# A nanobody against bacteriohemerythrin

The target is bacteriohemerythrin from an uncultured Methanospirillum species.

Target sequence: MYKSSIEMPFIVWDDLYNIGVPAIDEQHKQIVSIANRMLEALMQQKATREIPFILREMGTYADTHFRTEEEYMEKAEFPGLEDHKSLHQEFREKVARFQQKLEANDPSLTAELTIFLTTWVTEHFSMIDHQYVPALKAAGLIT

Starting nanobody, numbered sequentially along the chain: EVQLVESGGGLVQAGGSLRLSCVASGITLGNGLTAWYRQPPGNERDWVATILGSVTLYADSVKGRFTVSRDNAKNTLYLQMNSLEPEDTATYYCWDLRHRIWGQGTLVTVSS

Every structure and effect described here comes from computational prediction of the interface, not from measurement.

## CDR1 and CDR2 at the target's helices

The first variant changes the binder's L to Y at position 33 in CDR1 and L to Y at position 52 in CDR2. L33 only grazes target L39 and T118, while L52 sits against a hydrophobic patch of target F10, L39, L42 and M43. The pair is predicted to improve binding, and this becomes the parent sequence.

Y33 now packs against L39 and T118, and Y52 keeps the patch while adding a hydrogen bond to the L39 backbone. Nearby, binder V55 gains contact with target L42 and M43, and binder L57 with L42. The larger rings probably fill the interface better, though neither can be credited alone.

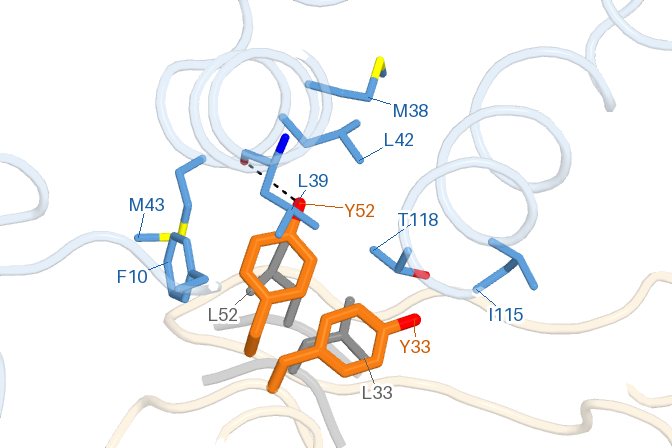
L to Y at positions 33 and 52, with old side chains in gray, new ones in orange and target residues, including F10, L39, L42, M43 and T118, in blue. Dashes in these pictures mark polar contacts in a single prediction; the text goes by what most predictions agree on, which may be fewer bonds.

Next come Y to H at position 33 and S to R at position 54. Y33 rests on target L39 and T118, and S54 just brushes target M43. The variant scores far below the parent sequence and cannot be placed reliably on the target. Histidine may be too polar beside L39, or the long arginine may be hard to accommodate.

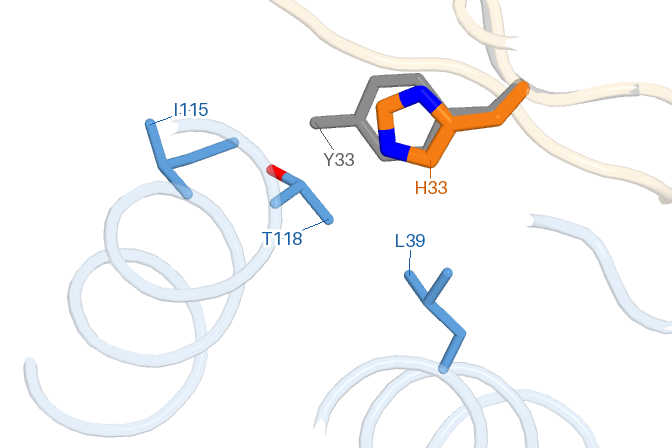
Y to H at position 33, laid onto the parent's pose beside target L39, I115 and T118.

The same two residues, with the same contacts, change again: Y to R at position 33 and S to I at position 54. The predicted effect is strongly negative, and no dependable pose emerges. Burying a charge against target L39 is a plausible cost, although the isoleucine may contribute.

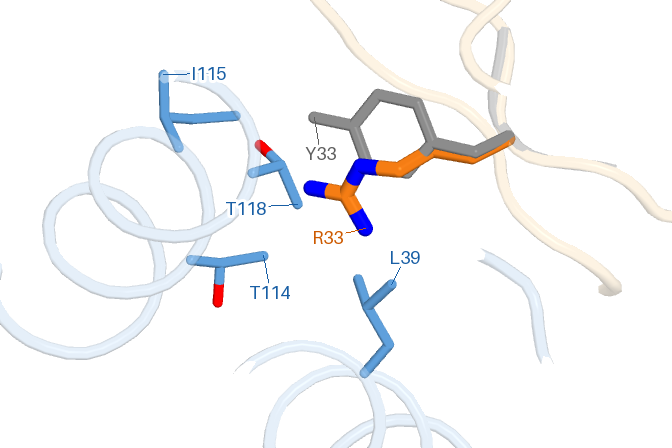
Y to R at position 33, overlaid on the parent's pose near target L39, T114, I115 and T118.

Within CDR2, Y to H at position 52 is paired with G to W at position 53. Y52 covers the hydrophobic patch, while G53 scarcely reaches target M43. This is predicted to impair binding severely, leaving the complex uncertain. Histidine offers less nonpolar surface, and tryptophan could crowd a loop that has only glycine there.

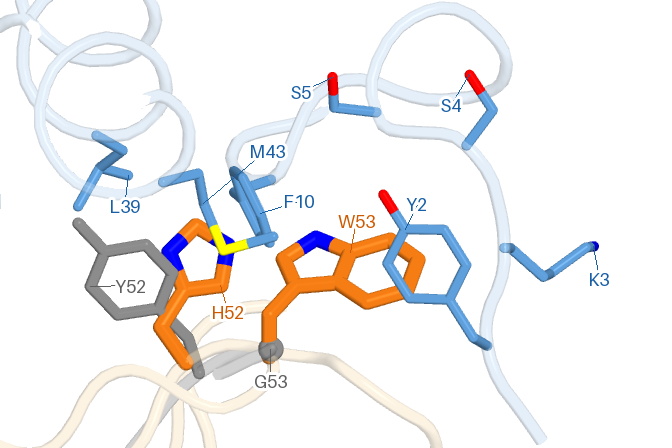
Y to H at position 52 and G to W at position 53, on the parent's pose with target Y2 to S5, F10, L39 and M43.

Another variant makes Y to H at position 33, against target L39 and T118, and S to G at position 54, at the edge of target M43. It scores far below the parent sequence, without a settled pose. Histidine has now fared poorly with both a large and a tiny residue at 54, which points toward position 33, though both variants also lose the serine.

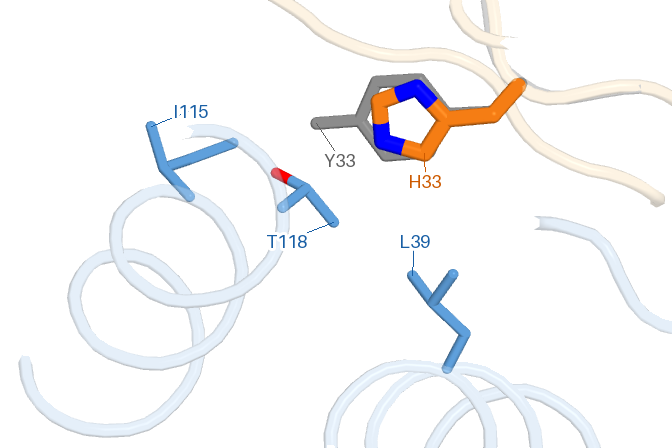
Y to H at position 33, superimposed on the parent's pose with target L39, I115 and T118.

## CDR3 and the other loops

N to K at position 31 comes with R to I at position 100. N31 lightly touches target F10, whereas R100, in CDR3, hydrogen-bonds to target Y17 and S126 and lies against Y17 and T122. The predicted effect is large and negative, with no trustworthy contacts to inspect. Isoleucine's side chain cannot make those hydrogen bonds, which may account for part of the loss.

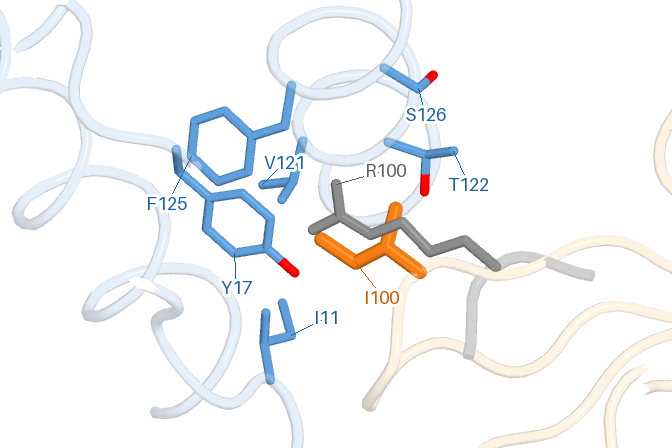
R to I at position 100, near target I11, Y17, T122 and S126.

In CDR1, the changes are N to T at position 31, which skims target F10, and Y to I at position 33, which leans on target L39 and T118. Binding is predicted to be greatly impaired, and the placement is unresolved. Isoleucine is hydrophobic, so if position 33 is responsible, shape probably matters as well as polarity.

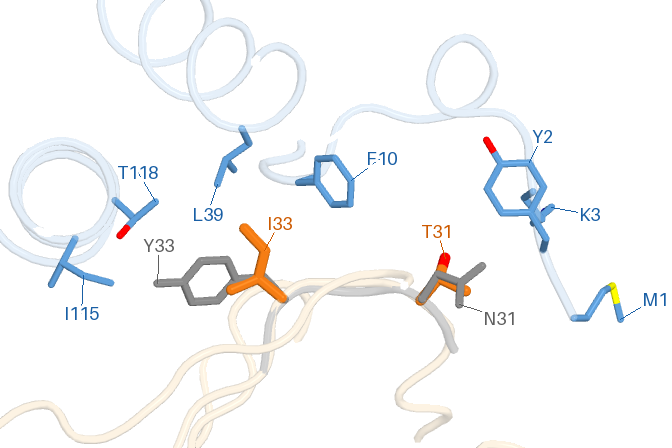
N to T at position 31 and Y to I at position 33, on the parent's pose near target F10, L39, I115 and T118.

The next variant combines V to L at position 55 with R to W at position 100. V55 contacts target L42 and M43, and R100 bonds to target Y17 and S126. It scores far below the parent sequence and yields no clear pose. Tryptophan may be unable to reproduce arginine's flexible polar reach, and leucine may fit less well beside the patch.

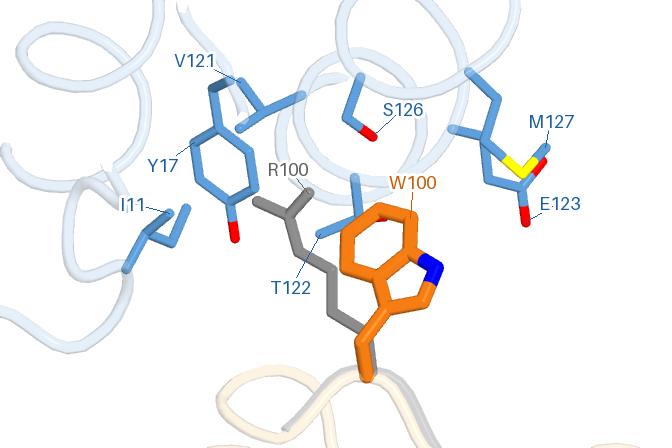
R to W at position 100, laid onto the parent's pose among target Y17, V121, T122 and S126.

Y to D at position 33 and Y to E at position 52 replace both rings that meet target L39. The pair is predicted to impair binding heavily, and no reliable complex forms in the model. Two carboxylates would probably pay dearly for shedding water against this largely nonpolar surface.

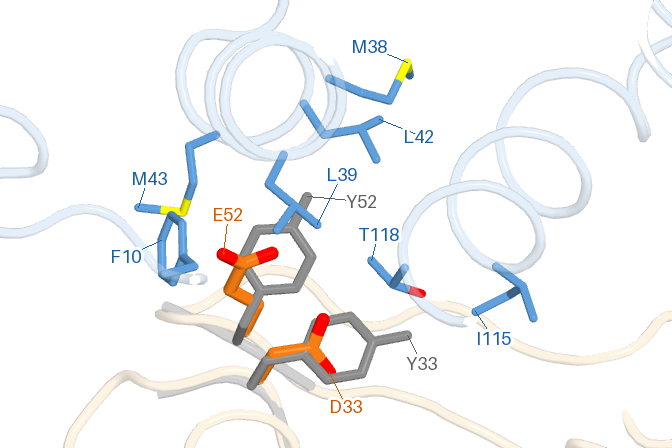
Y to D at position 33 and Y to E at position 52, on the parent's pose with target F10, L39, L42, M43 and T118.

G to S at position 53 accompanies R to F at position 100. G53 is marginally in contact with target M43, while R100 engages target Y17, T122 and S126. The predicted effect is sharply negative, and the pose is uncertain. All three hydrophobic replacements of R100 have now fared badly, suggesting its polar contacts matter, though each came with a second change.

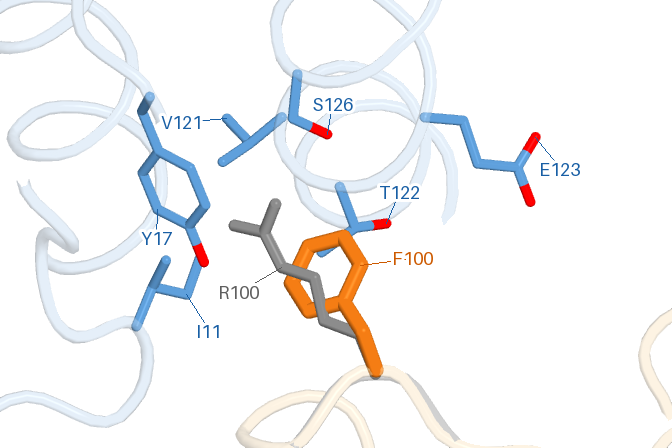
R to F at position 100, overlaid on the parent's pose near target Y17, T122 and S126.

Within CDR3, the changes are W to S at position 95 and L to S at position 97. Both old residues rest on target T122, and L97 also meets target I11. This variant scores far below the parent sequence, with no dependable placement. Two serines probably remove too much packing surface, and may also alter the loop's shape.

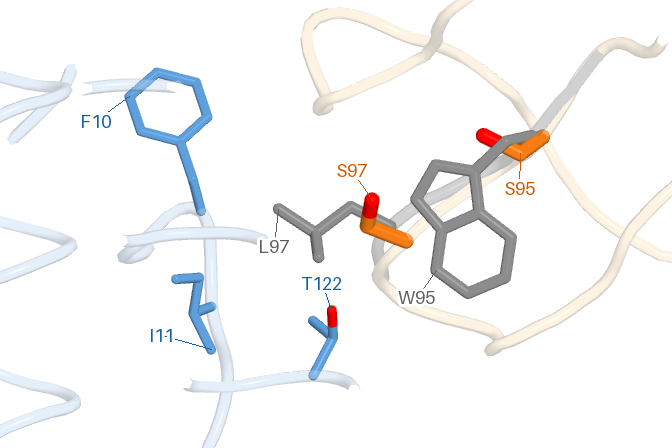
W to S at position 95 and L to S at position 97, on the parent's pose beside target F10, I11 and T122.

## Around the target's L39 patch

Y to H at position 33 is now combined with Y to L at position 52. Y33 lies on target L39 and T118, and Y52 covers the patch and bonds to the L39 backbone. Predicted binding is severely impaired, and the contacts cannot be read. Since leucine already packs here in the starting design, histidine is the likelier cause.

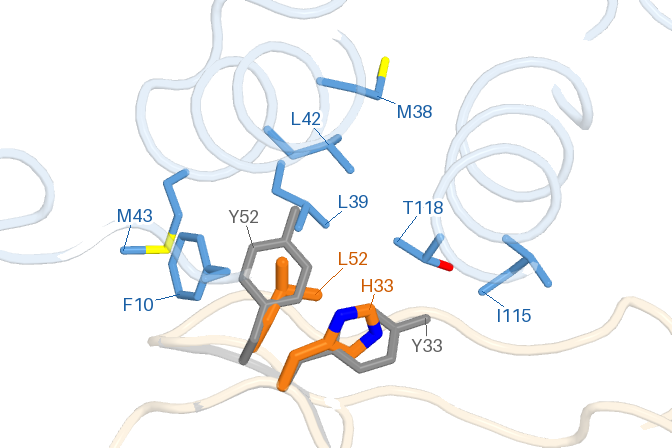
Y to H at position 33 and Y to L at position 52, on the parent's pose with target F10, L39, L42, M43 and T118.

At the patch's edge come G to Y at position 53 and V to K at position 55. G53 grazes target M43, and V55 sits against both L42 and M43. The predicted effect is strongly negative, with no well-defined pose. Added bulk might distort the loop, and lysine brings a charge to a nonpolar contact.

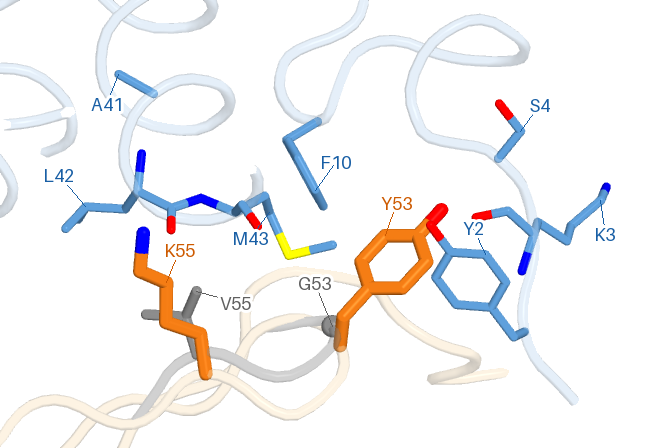
G to Y at position 53 and V to K at position 55, on the parent's pose near target F10, A41, L42 and M43.

Another CDR2 variant makes T to Y at position 50 and Y to F at position 52. T50 hardly touches target I115, while Y52 has its patch contacts and hydrogen bond. It scores far below the parent sequence, and its placement is unreliable. Phenylalanine lacks the hydroxyl, but a large ring at position 50 could also crowd the interface near I115.

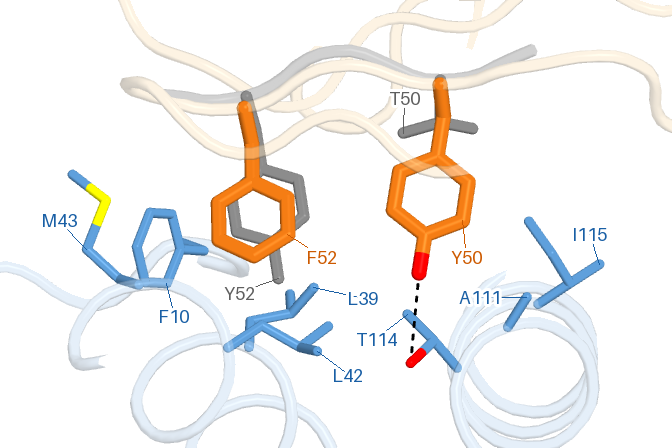
T to Y at position 50 and Y to F at position 52, with target F10, L39, L42, M43 and I115.

Y to S at position 33 and Y to T at position 52 put small hydroxyl side chains where the rings contact target T118 and the L39 patch. These are predicted to impair binding greatly, leaving no convincing pose. The short side chains probably cannot span the gap the rings fill.

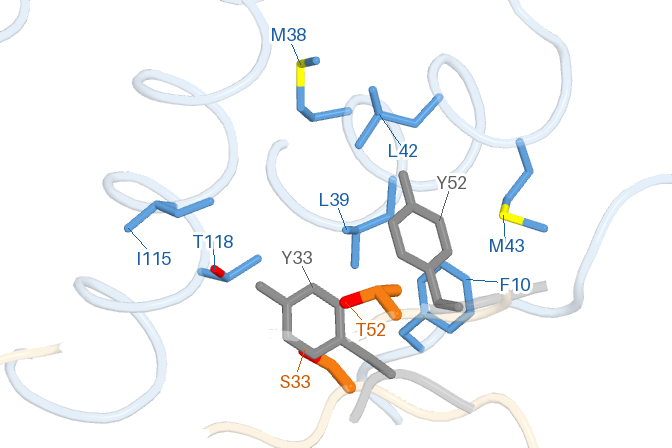
Y to S at position 33 and Y to T at position 52, facing target F10, L39, L42, M43 and T118.

Y to F at position 33 and Y to L at position 52 again replace the ring on target L39 and T118 and the ring bonded to the L39 backbone. The variant scores above the parent sequence and takes its place. F33 packs against target L39 and I115, while L52 covers F10, L39, L42 and M43 without the hydrogen bond. Binder V55 loses its packing with M43, and binder L57 with L42, so those contacts and the bond appear dispensable.

This sequence differs only at position 33 from both the starting design and the variant with H33 and L52, and it scores far above each. That isolates phenylalanine as better than leucine or histidine here, probably because a large nonpolar ring suits the space between L39 and I115.

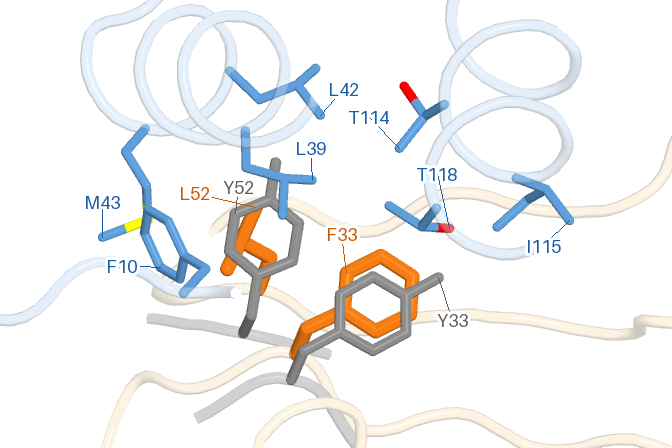
Y to F at position 33 and Y to L at position 52, against target F10, L39, L42, M43 and I115.

## CDR3 at the target's N-terminal loop

On this parent sequence, V to I at position 55 is paired with R to K at position 98. V55 now only brushes target L42, while R98 lies against target M8 and hydrogen-bonds to the backbone of P9. The predicted effect is large and negative.

I55 remains a glancing contact with L42. K98 loses both of arginine's interactions and merely grazes target F10, and binder W47 loses its packing with target A111. The likeliest explanation is that lysine cannot stand in for the broad, flat guanidinium group, although the two changes are not separated.

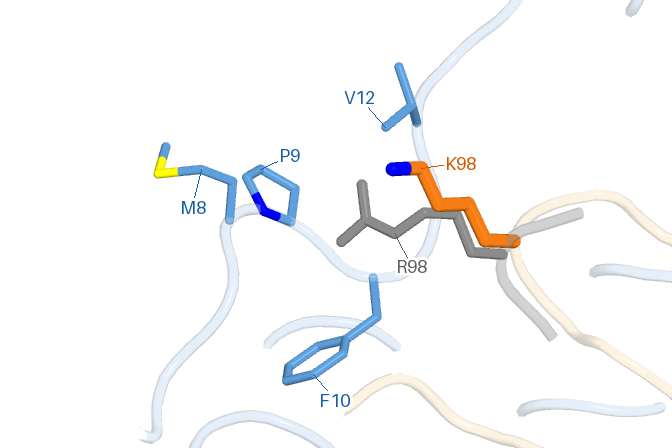
R to K at position 98, beside target M8, P9, F10 and V12.

## The interface as a whole

The best design is the variant with F33 and L52, whose only net change from the start is L to F at position 33. Its interface is predicted with confidence.

Final sequence: EVQLVESGGGLVQAGGSLRLSCVASGITLGNGFTAWYRQPPGNERDWVATILGSVTLYADSVKGRFTVSRDNAKNTLYLQMNSLEPEDTATYYCWDLRHRIWGQGTLVTVSS

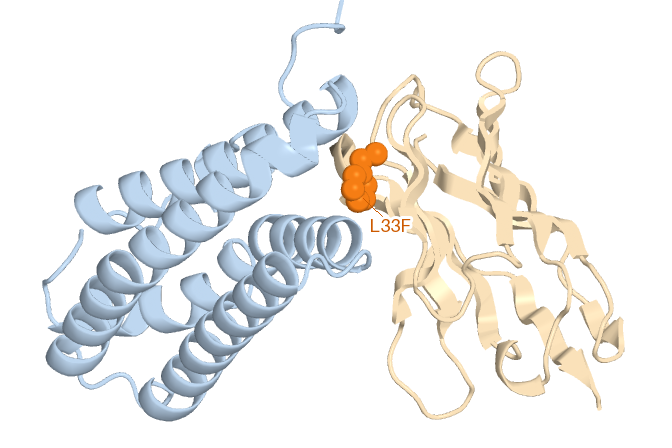
The final complex, with the target in pale blue, the binder in pale orange and the side chain from L to F at position 33 as orange spheres.

The predictions favor a nonpolar center, with phenylalanine at binder position 33 against target L39 and I115, and leucine at 52 on target F10, L39, L42 and M43. Tyrosines at both positions are a lower-scoring alternative. Binder L97 adds packing on target I11. Binder W47 and L57 cover target A111, T114 and I115, and binder D60 sits near the like-charged target E112, but no variant tests these three positions.

In CDR3, the predictions favor keeping arginine at 98, for target M8 and the P9 backbone, and at 100, for target Y17 and T122. They disfavor charged or small polar residues and histidine at 33 and 52, isoleucine at 33, serines at 95 and 97, lysine at 98, hydrophobic replacements at 100, and large rings at 50 or 53. Apart from histidine at 33, these cautions rest on paired changes, so they apply more firmly to the combinations than to any single residue.